Side-chain changes in a minibinder against acyl carrier protein

The target was acyl carrier protein: MERQEIIEGLVEILKTVRTVDQEKLVNITEETDFIADLGTPSTEMINIAAKTEQKFGIEFDDDDIDDLGSKVKDVVDLIVRTQAKG

The starting minibinder was: SAHMSEEEYRRKRRAMHNWFRRAYAKEKGIEGRDEGIDAEELERLFDPIFAGFVAQRLANKRARQ

Folding the sequences together gives this model.
Amino acid sequence: MERQEIIEGLVEILKTVRTVDQEKLVNITEETDFIADLGTPSTEMINIAAKTEQKFGIEFDDDDIDDLGSKVKDVVDLIVRTQAKG
Amino acid sequence: SAHMSEEEYRRKRRAMHNWFRRAYAKEKGIEGRDEGIDAEELERLFDPIFAGFVAQRLANKRARQ
């Protein structure tokens, strides 16, 4: 998938997360931080990961999660890498 | 399994715990200062979230079958 398509899919997930700053989703970029910029609670980050796996039909590797950051680009990179494996 | 081996479960728990701890520290504004983390609160918050993640992943596998 193209990176912009992945970001659009992530935005759809974030729209379902009530605690996320919904107005800031309009201006989301790869540099946007889920926590610092969108106000996503740490408790929701794992739930977002699960929704992401479901939406994109993938399972993230443990080593990739272990090093994962909190920016949009970190998750987009992870999705691209995981899609390339399968 | 529908099921996850004990070793796989431990690896996934460790990886997700590490990610959650970093996200928790960033949310609290203490990123890079592990001495400020309330380890008991971290574990209390993490356990049910990880159980939910495992349940969701098993549900996804069932949906693909």
């Amino acid at each position: 998938m193209e990176r912009q398509e992945i970001i659009e899919g992530l935005v759809e997930i974030l729209k379902t997360v009530r605690t996320v700053d919904q107005e800031k989703l309009v201006n989301i970029t790869e540099e946007t931080d889920f926590i610092a910029d969108l106000g996503t609670p740490s408790t929701e980050m794992i739930n977002i990961a699960a929704k992401t796996e479901q939406k994109f039909g993938i399972e993230f590797d443990d080593d990739d999660i272990d090093d994962l950051g909190s920016k949009v680009k970190d998750v987009v990179d992870l999705i691209v890498r995981t899609q390339a494996k399968g | 399994s529908a099921h996850m081996s004990e070793e796989e479960y431990r690896r996934k728990r460790r990886a997700m715990h590490n990610w959650f701890r970093r996200a928790y520290a960033k949310e609290k504004g203490i990123e890079g200062r592990d001495e400020g983390i309330d380890a008991e609160e971290l574990e209390r918050l993490f356990d049910p979230i990880f159980a939910g993640f495992v349940a969701q992943r098993l549900a996804n596998k069932r949906a693909r079958q």

All structures and outcomes described here were computed, and no affinity was measured.

In the first trial, the binder mutation R11->K was predicted to leave the stability of the complex about the same. On the binder's first helix, R11 had formed a salt bridge with target D62, whereas the shorter lysine hardly reached it. Some contacts from the second helix also disappeared without evident cost. The starting design remained the parent, the best design so far and the basis for the next mutation.

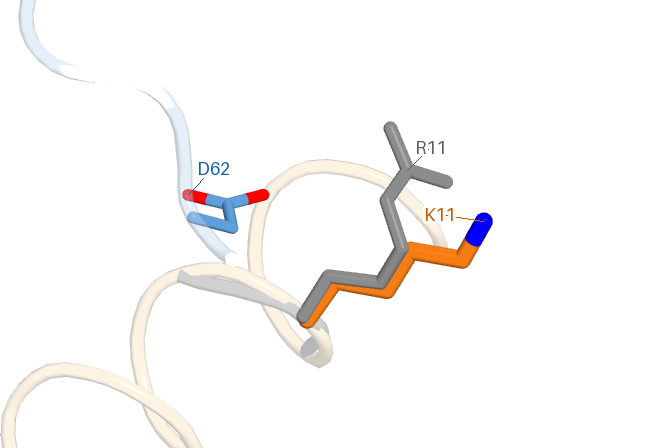
Binder mutation R11->K beside target D62, with the old side chain in gray, the new one in orange and target residues in blue. Only one of the repeated predictions is pictured each time, with dashes for its possible hydrogen bonds; only those that persist from model to model count as bonds in the text.

K26->W was predicted to destabilize the complex. This first-helix lysine had made a salt bridge with target D33 and a hydrogen bond with S70 while resting against I35. Tryptophan lay against target I35 and A36 but lost the polar interactions, and binder W19 and R57 lost hydrogen bonds to the target backbone. The extra nonpolar surface probably could not replace a well-placed amino group, and the parent kept K26.

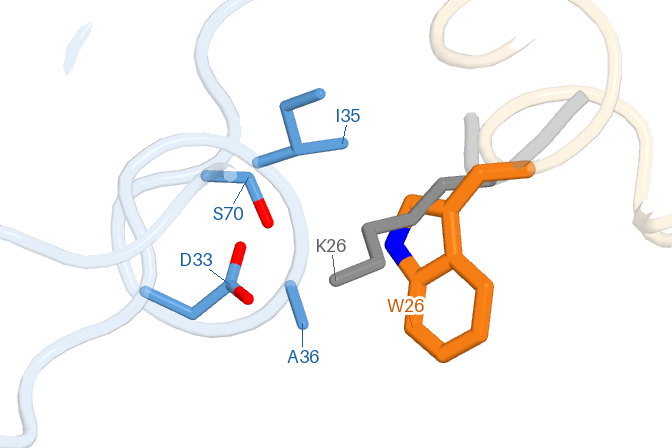
Binder mutation K26->W with target D33, I35, A36 and S70.

The next trial, F20->S, gave a less stable predicted complex. From the first helix, phenylalanine had covered target S42, T43 and I46, while the small, polar serine found no lasting partner. Binder F46 picked up contacts with target S42 and T43, but binder A15, M16 and W19 each lost some packing. Removing the ring thus seemed to loosen the surrounding interface too, and serine was discarded.

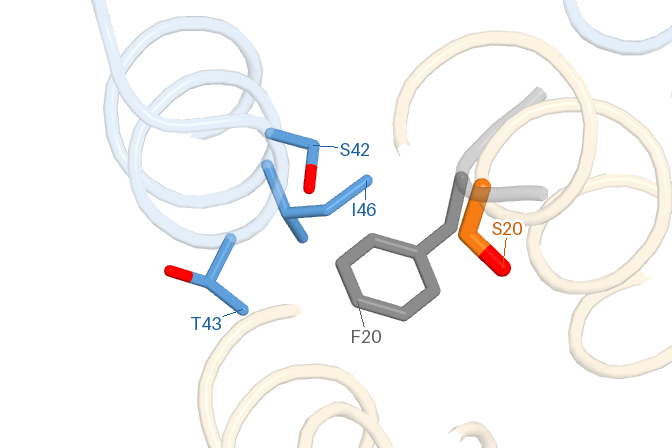
Binder mutation F20->S with target S42, T43 and I46.

With R64->K, predicted stability was essentially unchanged. The arginine, near the end of the second helix, had paired with target E59. Lysine only brushed target G57, and the bridge from binder K61 to E59 vanished as well. Salt bridges exposed to water often contribute little net stability, which may have applied here. The parent stayed as it was.

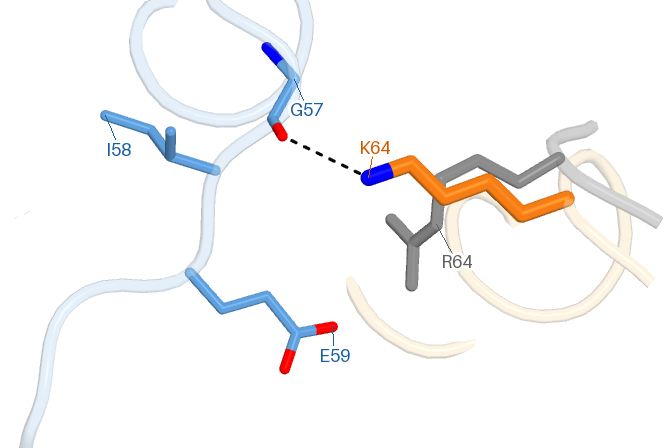
Binder mutation R64->K with target G57, I58 and E59.

A23->L was predicted to stabilize the complex. Alanine at this first-helix position had touched only target S42, whereas leucine kept that contact and extended to I35, M45 and S70. The longer side chain probably filled spare room next to the target's hydrophobic isoleucine and methionine, outweighing a lost contact between binder F53 and target I46. This variant became the parent.

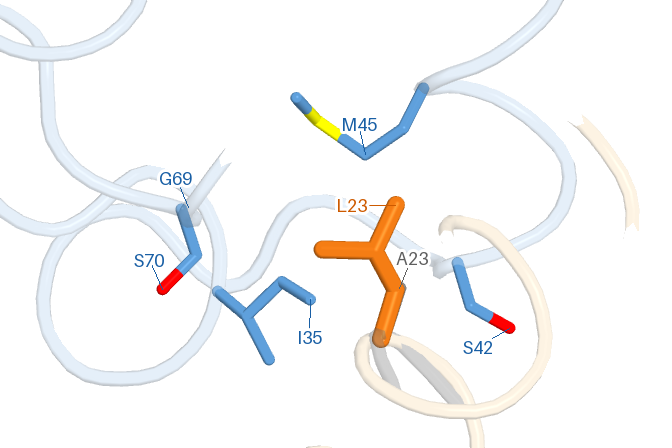
Binder mutation A23->L with target I35, S42, M45, G69 and S70.

On that background, I49->A made the predicted complex more stable. Isoleucine on the second helix had leaned against target T43 and I46, and alanine retained only I46. The contacts alone did not explain the gain, although a smaller side chain may have let the helix settle more comfortably against the target. A49 joined L23 in the parent.

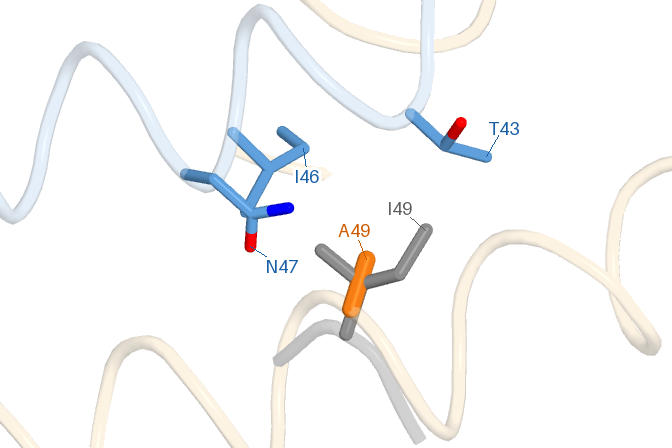
Binder mutation I49->A with target T43, I46 and N47.

The mutation K12->L was predicted to stabilize the complex. On the first helix, lysine had formed a salt bridge with target D62 and a hydrogen bond to the backbone of F60. Leucine only grazed target D62 and I65, but packing appeared elsewhere, between binder R11 and target D62, and between binder F46 and F53 and target I46. The benefit may have come from this wider adjustment, or from no longer having to strip water from a charged group. L12 was carried forward with L23 and A49.

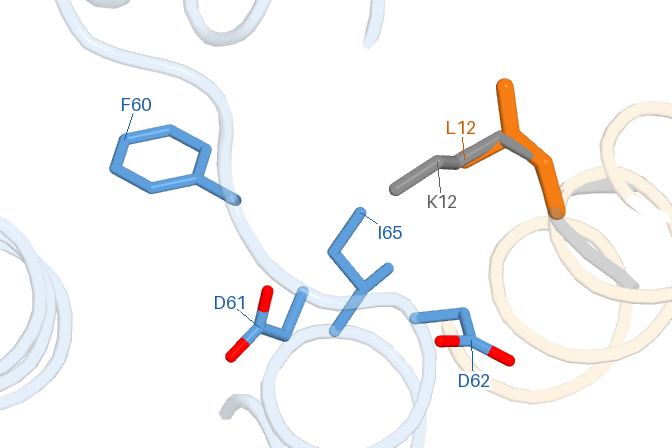
Binder mutation K12->L with target F60, D61, D62 and I65.

Q56->S had no appreciable effect on predicted stability. Glutamine on the second helix had rested on target A50, which the shorter serine scarcely reached, while binder R57 gained a salt bridge with target E59. Either the original contact mattered little or the new bridge offset its weakening. The parent retained Q56.

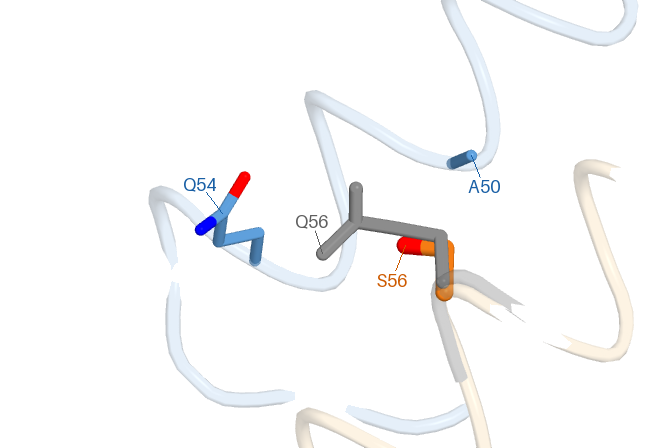
Binder mutation Q56->S with target A50 and Q54.

The A39->E trial was predicted to be neutral. Neither residue at this second-helix position made a persistent contact with the target, so the added negative charge was presumably too far away to matter, even against this acidic protein. The mutation was not kept.

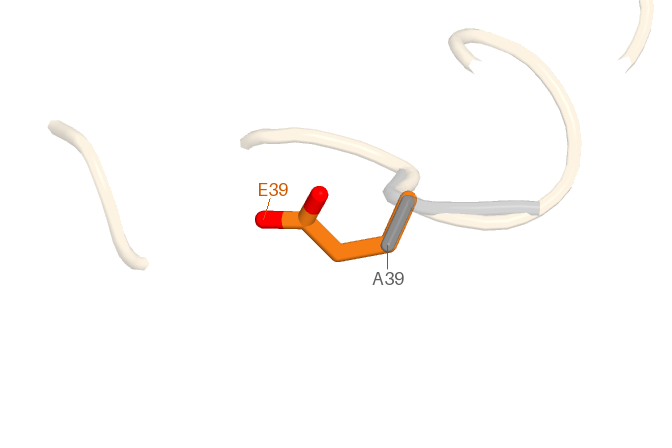
Binder mutation A39->E, with no target residue near enough to be drawn.

R64->N left the modelled complex about as stable as the parent's. Asparagine gave up the arginine's salt bridge with target E59 and formed nothing lasting in its place. Together with the earlier lysine variant, this suggested that the end of the second helix needed neither arginine's reach nor its charge. With no gain, R64 stayed.

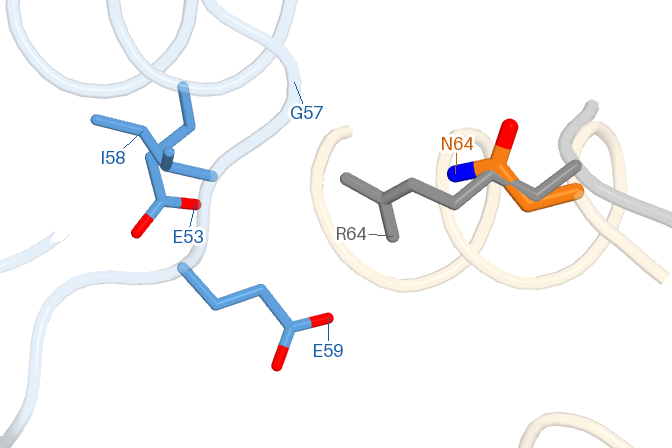
Binder mutation R64->N with target E53, G57, I58 and E59.

A15->G was predicted neither to stabilize nor to destabilize the complex. The alanine had nestled against target D62, I65 and D66, and glycine kept only faint contact with them. Glycine also tends to weaken helices, so a penalty in the first helix would have been reasonable, and the contacts did not explain its absence. The parent kept alanine.

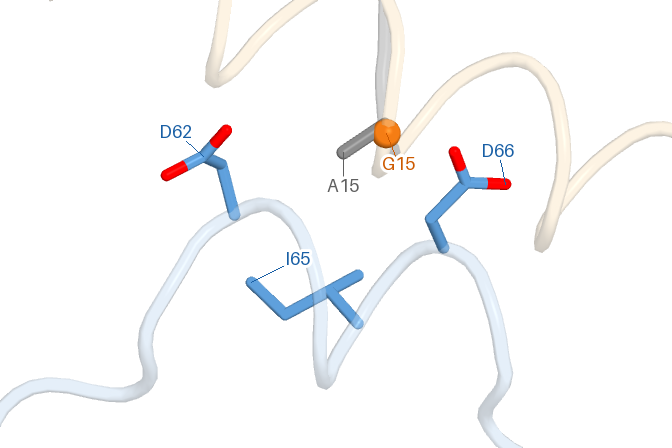
Binder mutation A15->G with target D62, I65 and D66.

Predicted stability held steady with K61->T. The second-helix lysine had lain along target E59 and formed a salt bridge with it, and threonine offered a hydrogen bond to the same residue. A neutral polar partner apparently served as well, another sign that charge pairing with target E59 was dispensable. The parent was unchanged.

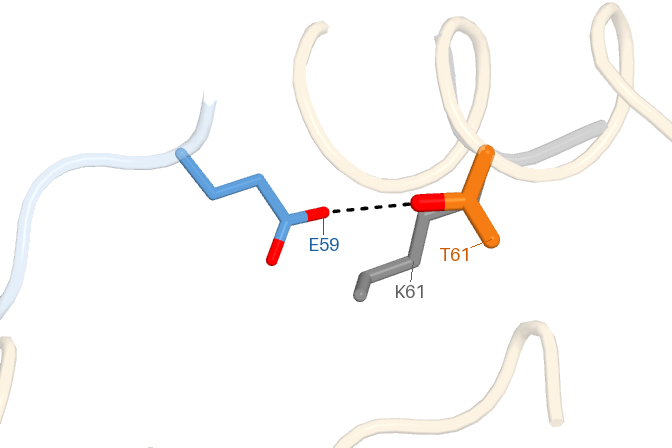
Binder mutation K61->T with target E59.

F53->K was predicted to destabilize the complex. From the second helix, the ring had spread across target I46, A49, A50 and E53. Lysine kept the contact with target A50 and formed a salt bridge with E53, but no longer covered I46 or A49. Binder W19 also lost its contact with target I46, and binder R11 its packing against D62. Even with an added bridge from binder R57 to target E59, charge pairing apparently could not make up for uncovering a hydrophobic helix face. F53 was retained.

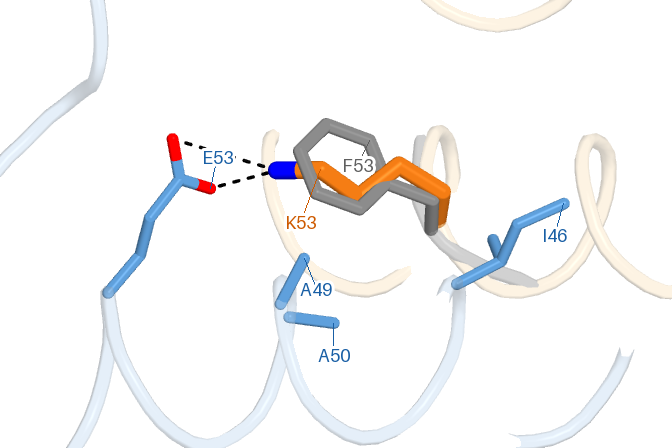
Binder mutation F53->K with target I46, A49, A50 and E53.

The R22->F mutation made little difference to predicted stability. Arginine on the first helix had donated hydrogen bonds to the backbone of target D66 and L68. Phenylalanine instead lay against target G69 and S70, while binder F46 lost touch with target I46. Here the exchange of hydrogen bonds for packing seemed roughly even, and it was not adopted.

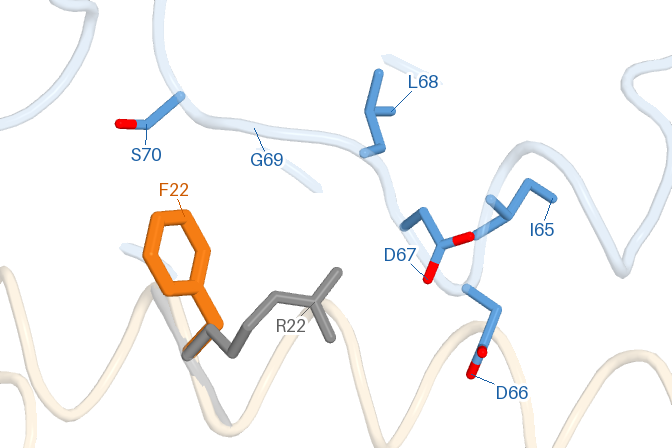
Binder mutation R22->F with target D66, L68, G69, S70 and their neighbors.

F20->L was predicted to preserve the stability of the complex. Leucine covered target S42, T43 and I46, as phenylalanine had. Set beside the serine result, this suggested that the position needed hydrophobic bulk but did not require an aromatic ring. The parent kept F20.

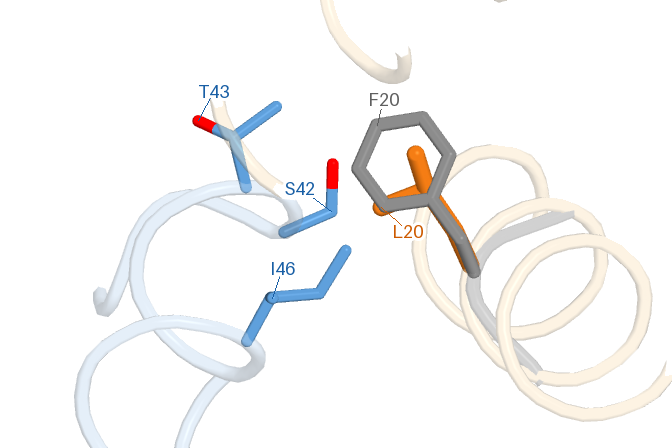
Binder mutation F20->L with target S42, T43 and I46.

With Q56->I, the complex was predicted to be about as stable as before. Isoleucine took over glutamine's contact with target A50, and binder N60 gained a hydrogen bond with target Q54. The more hydrophobic side chain reached no new partner, which may be why it brought no advantage. It was set aside.

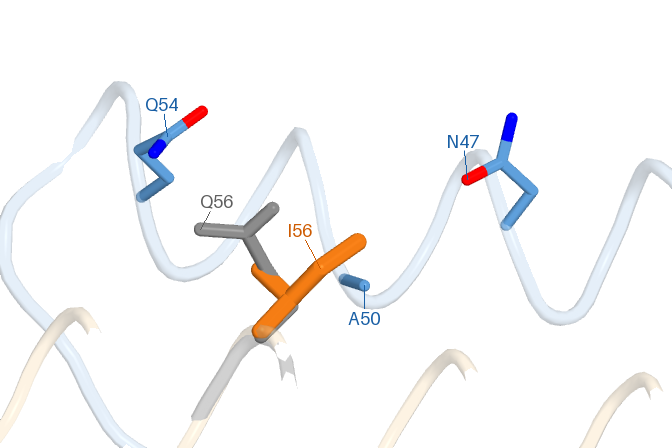
Binder mutation Q56->I with target N47, A50 and Q54.

E27->T came out neutral for predicted stability. The first-helix glutamate had rested against target P41 and hydrogen-bonded to both the backbone and side chain of S42. Threonine only skimmed target I35 and S42, and packing was also lost between binder L23 and target S42 and between binder R11 and target D62. The contacts gave no clear reason why these losses were tolerated. E27 remained in the parent.

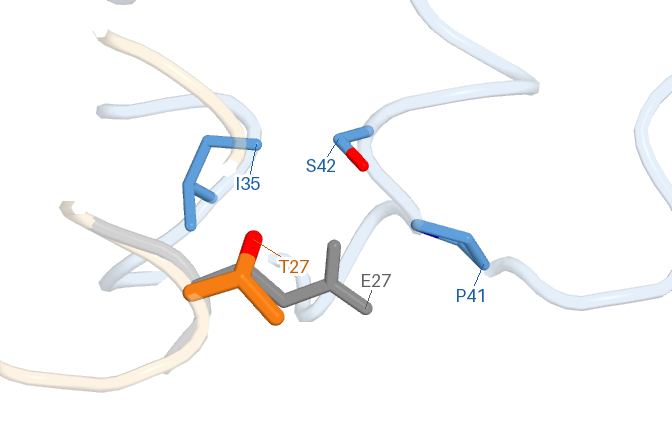
Binder mutation E27->T with target I35, P41 and S42.

Q56->K produced no clear shift in predicted stability. Lysine maintained glutamine's contact with target A50 and also lay against target K51, without forming a salt bridge. Since serine, isoleucine and lysine all performed like glutamine, this position appeared largely indifferent to side-chain chemistry. The parent again kept Q56.

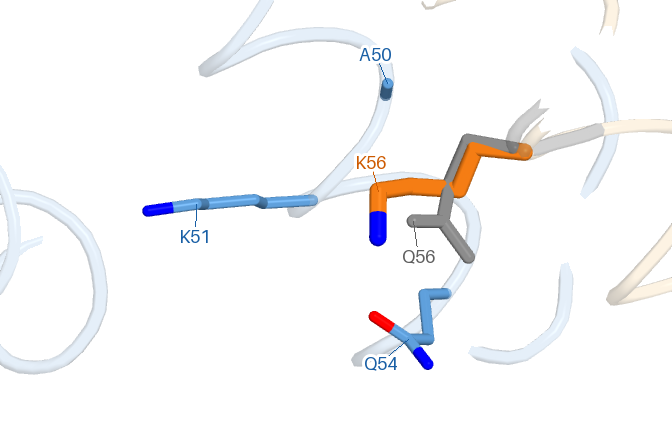
Binder mutation Q56->K with target A50, K51 and Q54.

Y24->H was predicted to leave stability much as it was. Both rings made only glancing contact with target S42 from the first helix, so there was probably little interaction to gain or lose. The mutation was not carried forward.

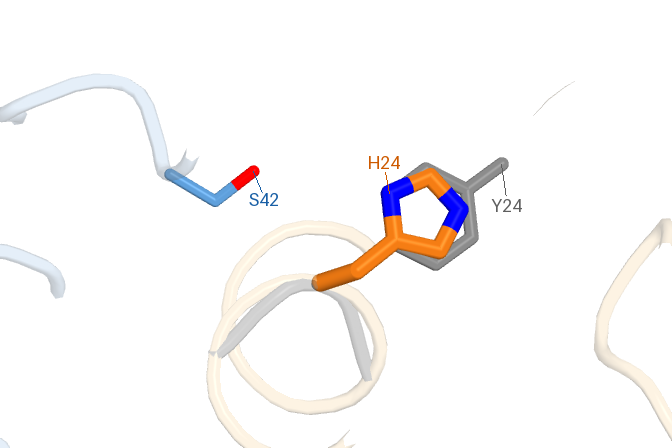
Binder mutation Y24->H with target S42.

The best design overall combined K12->L, A23->L and I49->A, and was predicted to form a far more stable complex than the starting design, with a confidently modelled interface.

Its sequence was: SAHMSEEEYRRLRRAMHNWFRRLYAKEKGIEGRDEGIDAEELERLFDPAFAGFVAQRLANKRARQ

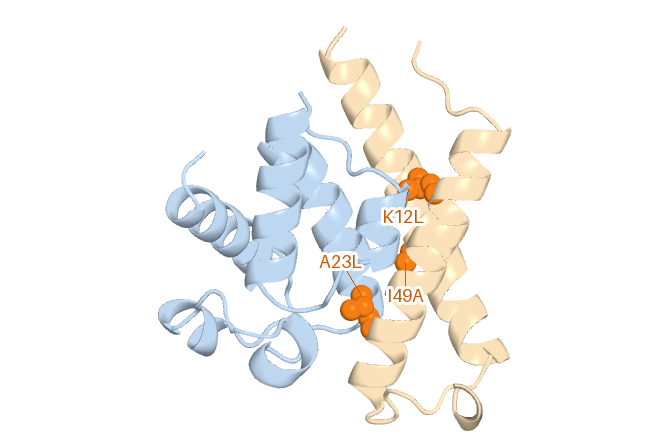
The whole final complex, with the target in pale blue, the binder in pale orange and the side chains changed by K12->L, A23->L and I49->A as orange spheres.

Against this target, the predictions favored hydrophobic coverage of the helix face bearing target M45, I46, A49 and A50, extending to nearby I35. On the binder, that meant phenylalanine or leucine at position 20, leucine at 23 and phenylalanine at 53. Binder M16 and W19 also lay on this surface, although neither was tested by mutation. Size had to suit the site, since alanine was preferred to isoleucine at binder position 49, and leucine was preferred to lysine at 12 despite making little direct contact.

Among the binder's polar residues, the predictions gave most reason to keep K26, which met target D33 and S70, though tryptophan was the only alternative tried. Binder positions 11, 15, 22, 24, 27, 39, 56, 61 and 64 tolerated the substitutions tested one at a time, without gaining from them. The changes disfavored in the predictions were a small polar residue at 20, a bulky aromatic in place of the lysine at 26, and a charged side chain in place of the ring at 53, even when it supplied a salt bridge.